A tyrosine set among the hydrophobic side chains of a beta sheet marks this site on the target, a cupin type-2 domain-containing protein from Desulfitibacter. The starting design, a 77-residue minibinder, lays its helix across that tyrosine and pairs its third strand with the target's N-terminal strand.

Target sequence: MVKTVDIKNVEWRPHPNPKCVKTYLKPLLTPADDPNLRTALMKIEPGGIIPAHTHETLEFFYFLEGEGIMTKGKVEEKAVPGQGVNVPLGITHGLKNETLYDLVFLSCFAPGNK

Starting binder: SKDDIEVEVKENDDGNADLKIKVGKREYVINNIPMVSEEDLRRLLRILGAMILLAQAMQKKKKKKKDDDDDDDDDFD

The two are predicted to dock like this:
């Protein structure tokens, strides 16, 4: 079985959580492709935010373009291209873009069908 | 094992990355990801592959447990 996704052919969709501001995603691999994994390309426009939150899935981010500030527990860290971040279960995390450029990153969740 | 996961990262003509991961008979291709580091993207793909293999192994463990409950019926014609 072969699944091909070209991100140029996937539309940006608003983040489904209404608390997220100026945040968009392109679904890549979905639970229909593999029930244990969900991946998306994510974008936070200037001034946008994913508020600090927790959840019961494993998540990691891989930053591709732009810069931002990531909350991990009680610590804020700069998010830059090439940085990968694991988010353990139950750890509060959030992300904000106070720059003039889009912040673009990959987001991966396991399991994907939760 | 690592032999069950094959990953490939290629820079395309637009300067973006075309990613491929093959896990067993399944192949996933994601084209036009912004190129940051070929080595980092390859590592990302191996993480994704490991997650897929783990999920498959858990499904096989559940199937093996089900087969142990249902095996050894010799009265089939």
């Amino acid at each position: 079985m072969v699944k091909t996704v070209d991100i140029k052919n996937v539309e940006w969709r608003p983040h489904p959580n209404p608390k997220c501001v100026k945040t968009y995603l392109k679904p890549l691999l979905t639970p229909a492709d593999d029930p244990n994994l969900r991946t998306a390309l994510m974008k936070i426009e200037p001034g946008g935010i994913i508020p600090a939150h927790t959840h019961e899935t494993l998540e990691f981010f891989y930053f591709l373009e732009g810069e931002g500030i990531m909350t991990k527990g009680k610590v804020e860290e700069k998010a830059v291209p090439g940085q990968g971040v694991n988010v353990p279960l139950g750890i509060t995390h959030g992300l904000k873009n106070e720059t003039l450029y889009d912040l673009v990153f990959l987001s991966c969740f396991a399991p994907g069908n939760k | 094992s690592k032999d069950d996961i094959e990953v490939e990262v290629k820079e395309n003509d637009d300067g973006n990355a075309d990613l491929k991961i093959k896990v067993g008979k399944r192949e996933y291709v994601i084209n036009n990801i912004p190129m940051v580091s070929e080595e980092d993207l390859r590592r990302l793909l191996r993480i994704l592959g490991a997650m897929i293999l783990l999920a498959q192994a858990m499904q096989k463990k559940k199937k093996k447990k089900k087969d142990d409950d249902d095996d050894d019926d010799d009265d089939f014609d």

All structures and binding outcomes here are computed, and none is measured. Substitutions are always in the binder, and each variant is built on and compared with the baseline, the best design so far.

## Variant 1

R26->Q and Y28->F alter the pairing strand, where R26 touches target M1 and hydrogen-bonds to the D33 backbone, and Y28 lies against target M1, K3 and L29. The pair is predicted to make the binder bind worse. Both new residues reach target D34, but the D33 bond and K3 contact disappear, which may explain the loss.

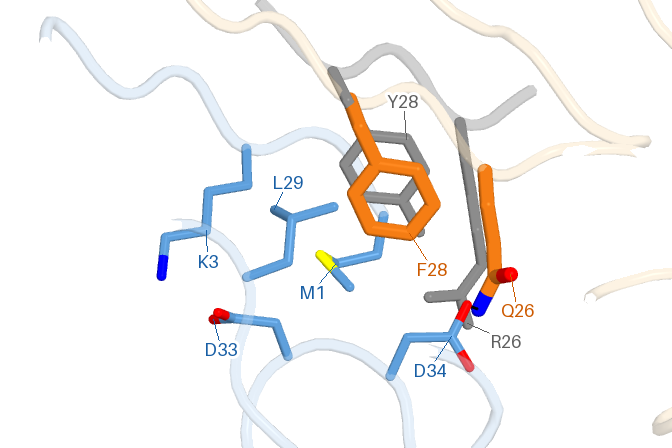
R26->Q and Y28->F near target M1, K3, L29, D33 and D34, with old side chains gray, new ones orange and target residues blue. The close-ups each come from a single predicted structure, whose polar contacts are dashed; the description keeps to bonds found in a majority of the models.

## Variant 2

R26->Y, N32->K and L48->K come together. R26 contacts target M1 and D33, N32 meets target D6, I7 and K8, and helix residue L48 rests on target L37 and C108. Predicted binding falls far below the baseline. No reliable pose emerges; plausibly, lysine is unwelcome beside target K8 or on the hydrophobic patch.

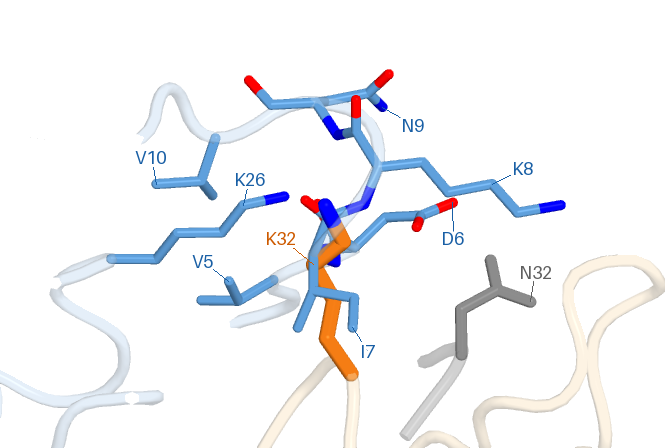
N32->K, laid onto the earlier design's pose, near target D6, I7 and K8.

## Variant 3

V36->I changes a loop residue touching target L64, and L48->I changes the helix contact with target L37 and C108. With these, the binder is expected to grip worse. Both keep their partners and I36 adds target Y62, so the contacts do not readily explain the decline.

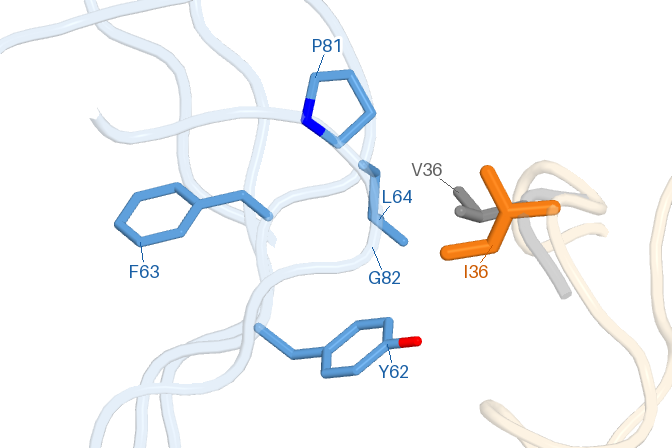
V36->I beside target Y62, L64 and P81.

## Variant 4

K25->R alters a loop residue whose backbone bonds to target M1, and V36->I again enlarges the side chain on target L64. Interaction is predicted to be strongly disfavoured. The complex cannot be placed with confidence. I36 now features in two setbacks, though never alone.

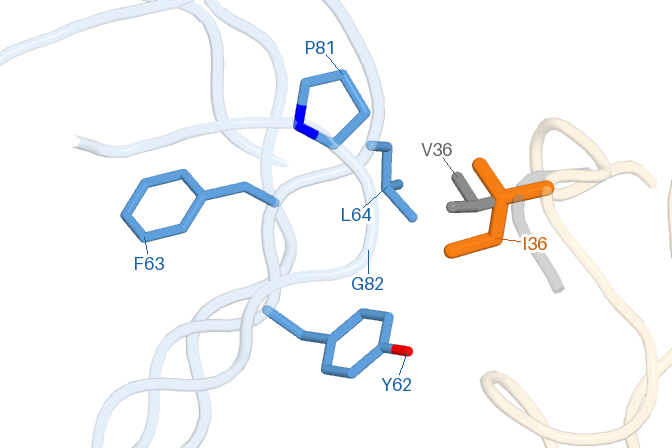
V36->I with target Y62, F63, L64, P81 and G82.

## Variant 5

V29->I sits in the strand, where valine touches target T4 and shares backbone bonds with target K3 and V5. A55->G removes a helix methyl group resting on target N36. According to the model, the pair increases binding, and both are carried forward. I29 keeps the same partners, while G55 only grazes target D34 and N36. Binder Y28 gains a bond to the target D33 backbone and L48 reaches target T39, perhaps because the helix settles closer.

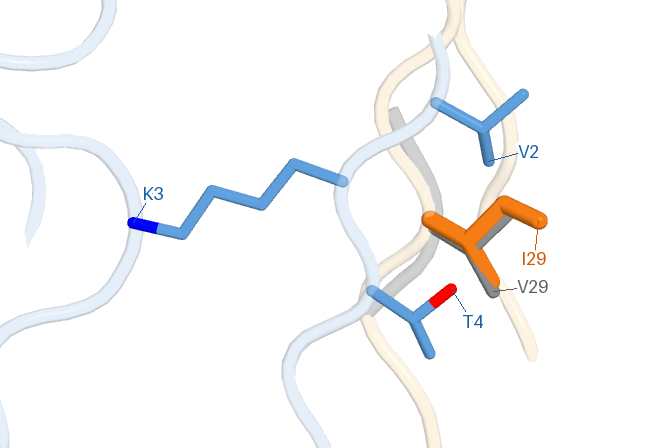
V29->I against target V2, K3 and T4.

## Variant 6

V36->L replaces a valine now touching target Y62, L64 and P81, and F76->Y changes a tail residue with no steady partner. Modelled in complex, the variant seems no different as a binder, and the baseline stays. L36 retains only target Y62, and Y76 merely brushes target R38.

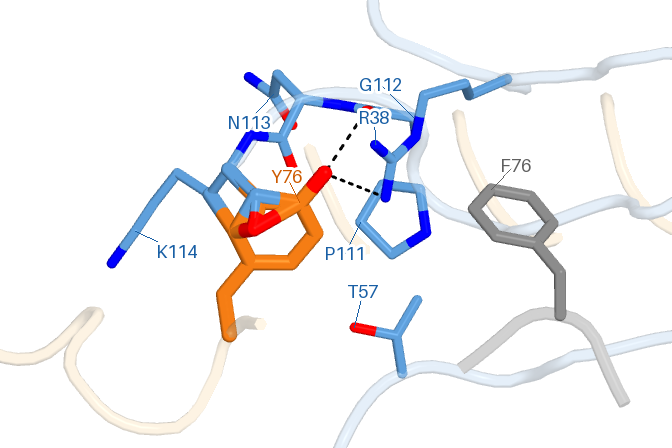
F76->Y near target R38, P111 and K114, with the old binder laid onto the new pose.

## Variant 7

R26->H replaces the arginine bonded to the target D33 backbone, and S37->T changes a loop serine skimming target Y62. Together they weaken predicted binding. H26 rests on target M1, and T37 finds no lasting partner. Neither H26 nor binder Y28 now bonds to the target D33 backbone, a possible cost.

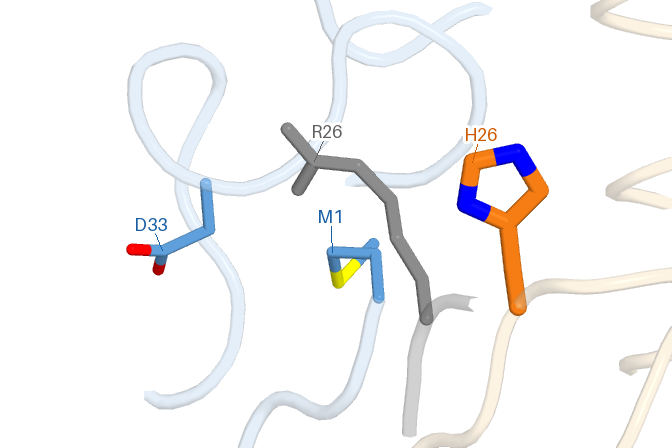
R26->H beside target M1 and D33.

## Variant 8

N31->K, Q59->N and D77->A span strand, helix and tail. N31 pairs with target V5 and I7 and touches D6, Q59 hardly reaches target P35, and D77 has no stable contact. Computed binding outperforms the baseline, and all three are kept. K31 adds target T4. N59 hydrogen-bonds to target N36 and the P35 backbone and touches P111. A77 meets target F61 and bonds through its backbone to target H53. The shorter amide may fit better, and shedding a charge may let the tail dock, but their shares cannot be separated.

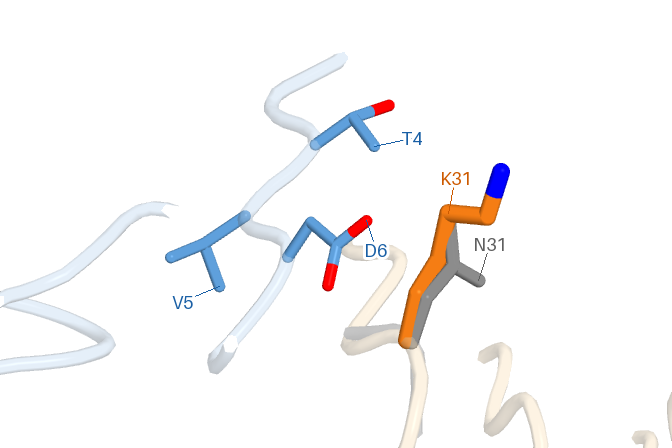
N31->K alongside target T4, V5 and D6.

## Variant 9

E27->D shortens a strand residue paired with target M1 and K3. M51->I changes a helix residue nestled among target L37, F60, C108, F109 and A110. The predicted grip is about the same, and neither is kept. D27 preserves the backbone bonds, which need no particular side chain, while I51 holds only target L37 and A110.

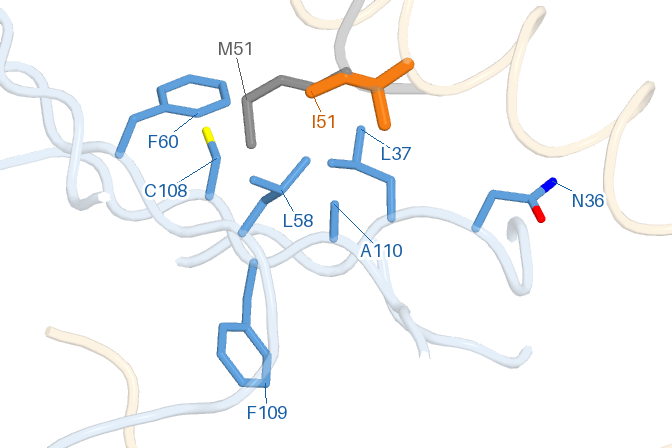
M51->I among target L37, F60, C108, F109 and A110.

## Variant 10

Y28->F removes a hydroxyl from a ring that contacts target K3 and L29 and bonds to D34. F76->Y adds one to a ring loosely near target H15, E59, S107 and F109. Interaction is predicted to be favoured, and both join the baseline. F28 adds target M1, and Y76 settles against target H15, P16, L25 and A40. Each appeared earlier in a variant that brought no gain; possibly the tail, now ending in alanine, is placed to use the tyrosine.

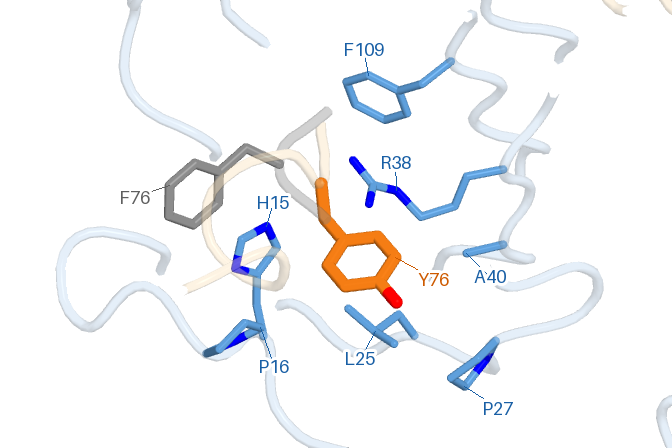
F76->Y among target H15, P16, L25 and A40.

## Variant 11

G55->A and A77->D restore starting residues. G55 lightly touches target N36, A110 and P111, while A77 contacts target F61 and bonds to H15. In the model, the reversions decrease binding. A55 presses on target N36 and P111, and D77 loses its hold. Crowding at the helix, charge at the tail or both could be responsible.

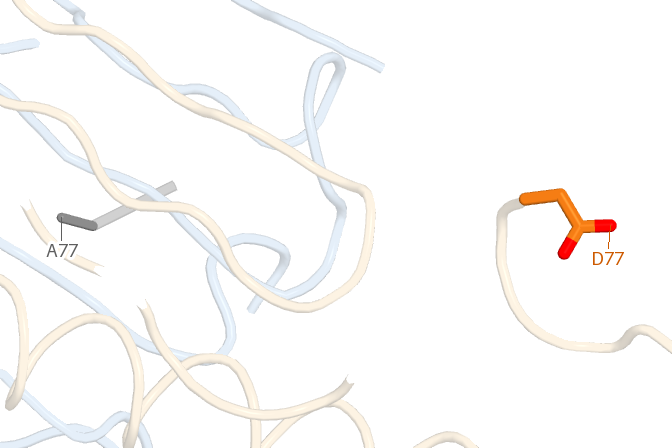
A77->D, with the old binder laid onto the new pose and no target residue close enough to draw.

## Variant 12

L48->M changes the helix contact with target C108, and D69->Y changes an unengaged tail residue. The modelled variant seems to bind no differently and is set aside. M48 adds target L37, suggesting that a flexible hydrophobic chain fits here, while Y69 stays unengaged.

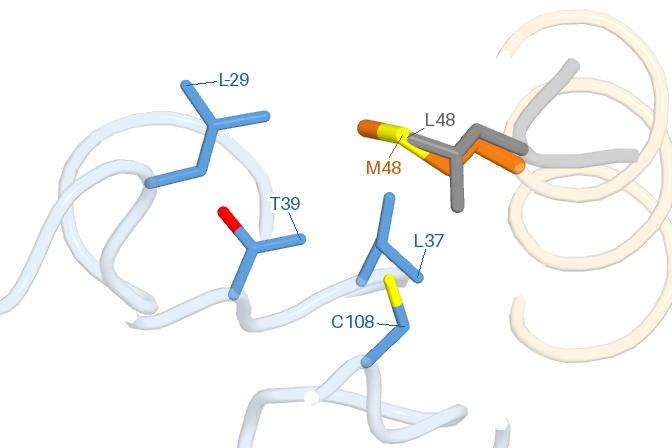
L48->M near target L29, L37, T39 and C108.

## Variant 13

I47->T, L48->M and D75->P replace residues that respectively touch target F60, touch target C108 and form a salt bridge with target R38. They leave predicted binding much as it is, and the baseline stands. T47 still meets target F60, M48 adds target L37, and a backbone bond from P75 to target R38 may offset the lost bridge.

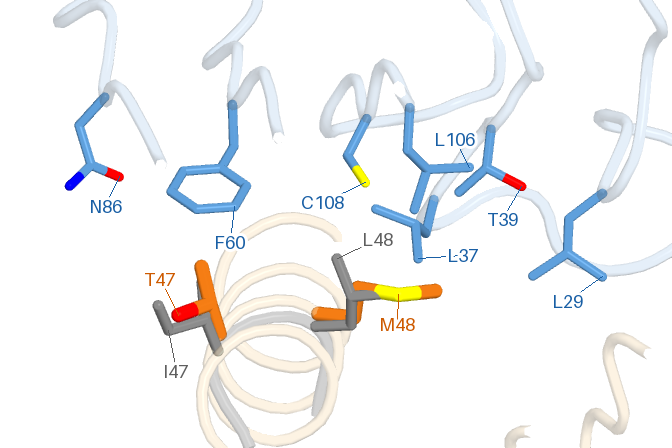
L48->M and I47->T near target L37, F60 and C108.

## Variant 14

D14->E, L41->T and G55->L alter a loop salt bridge to target K8, a helix contact with target Y62, and the glycine close to target N36. Computed binding underperforms the baseline by a wide margin. The pose shifts: E14 keeps the bridge, but T41 leaves target Y62 and L55 lies against target N36. Lost hydrophobic cover and added bulk are both plausible causes.

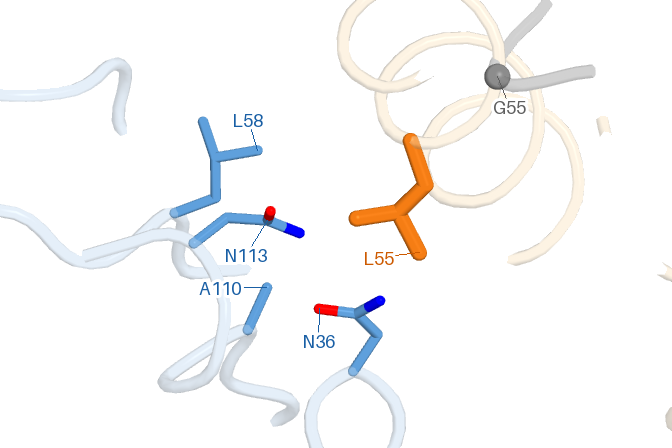
G55->L near target N36, L58, A110 and N113, with the old binder laid onto the new pose.

## Variant 15

K31->E reverses a charge lying over target T4 and D6, and D71->E lengthens a tail residue grazing target K114. The binder is expected to grip about as well, and neither is adopted. E31 sits near the like-charged target D6 but keeps its backbone pairing, which apparently matters more. E71 has no steady partner.

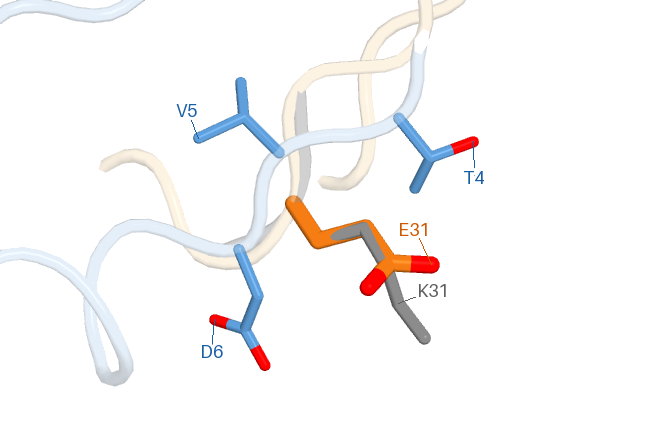
K31->E beside target T4, V5 and D6.

## Variant 16

M51->L changes the residue bridging target L37, F60 and C108 through A110. Y76->W enlarges the ring on target H15, P16, L25 and A40. Interaction is predicted to be essentially unaffected, so the baseline remains. W76 gives up target P16 but adds R38, T39, M42 and F109, while L51 loses target C108 and F109. A broader ring contact need not bring a gain.

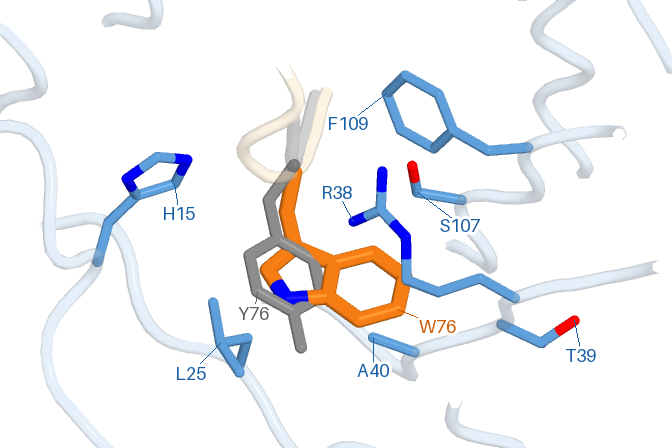
Y76->W among target H15, L25, R38, A40 and F109.

## Variant 17

R26->N removes what is now a salt bridge to target D34, and K31->M removes the charge over target T4 and D6. According to the model, binding is about unchanged, and neither is retained. N26 touches target M1 and M31 keeps the lysine's contacts, so the bridge seems dispensable in this baseline.

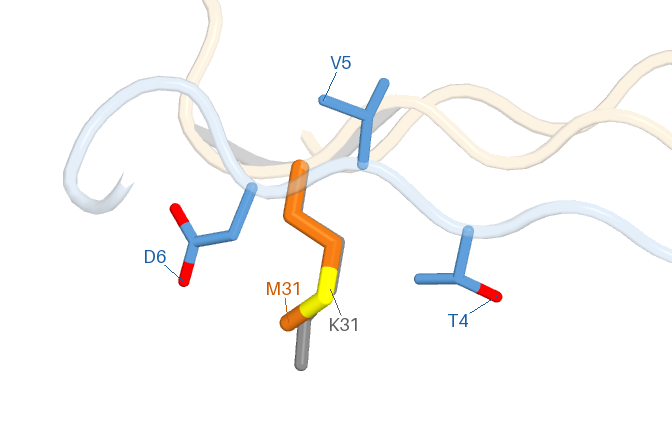
K31->M against target T4, V5 and D6.

## Variant 18

P34->A changes a loop contact with target L64 and E65, while I47->T and M51->L change two helix residues that share target F60. Modelled in complex, this variant appears comparable as a binder and is not taken forward. A34 keeps only target E65, but T47 and L51 both still cover target F60, which may suffice.

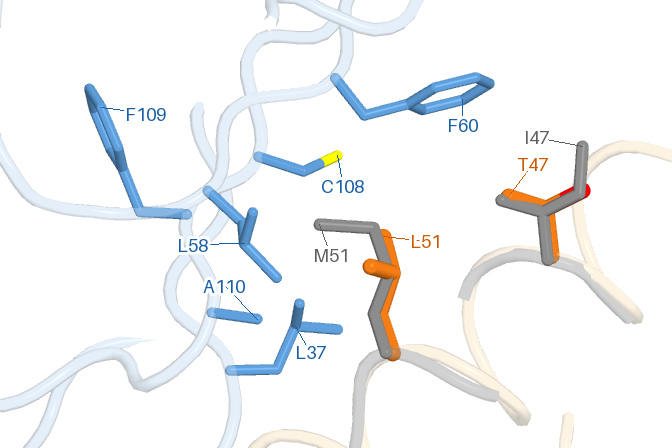
M51->L and I47->T near target L37, F60 and A110.

## The final design

The best design is variant 10, carrying Y28->F, V29->I, N31->K, A55->G, Q59->N, F76->Y and D77->A. It is predicted to bind far better than the start, with a confidently modelled interface.

Final binder: SKDDIEVEVKENDDGNADLKIKVGKREFIIKNIPMVSEEDLRRLLRILGAMILLGQAMNKKKKKKKDDDDDDDDDYA

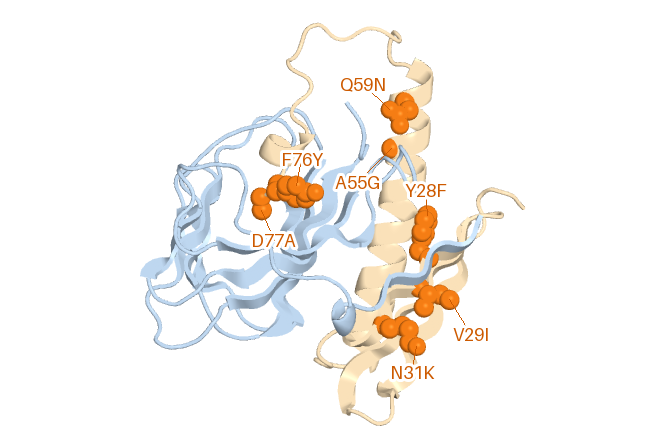
The whole final complex, with the target pale blue, the binder pale orange and side chains that differ from the start as orange spheres.

## What the target wants

The predictions favor backbone pairing from binder positions 25, 27, 29 and 31 to target M1, K3, V5 and I7. Side chains at 27 and 31 can vary, while an aromatic ring at 28 covers target L29 and an acid at 14 meets target K8.

They also favor a largely hydrophobic helix face, with binder L41 and L44 on target Y62, position 47 on target F60, and positions 48, 51 and 52 over the patch around target L37 and C108. Threonine is tolerated at 47, methionine at 48, and leucine or isoleucine at 51. Further along, the best designs have glycine at 55 and asparagine at 59 beside target N36, then a tail ending in an aromatic residue near target H15 and a small, uncharged one.

The binder substitutions to avoid, each seen only alongside others, are bulk at 55, threonine at 41, lysine at 32 or 48, isoleucine at 36 and aspartate at 77. Replacing R26 also calls for care, since only the variant with asparagine there holds its predicted binding.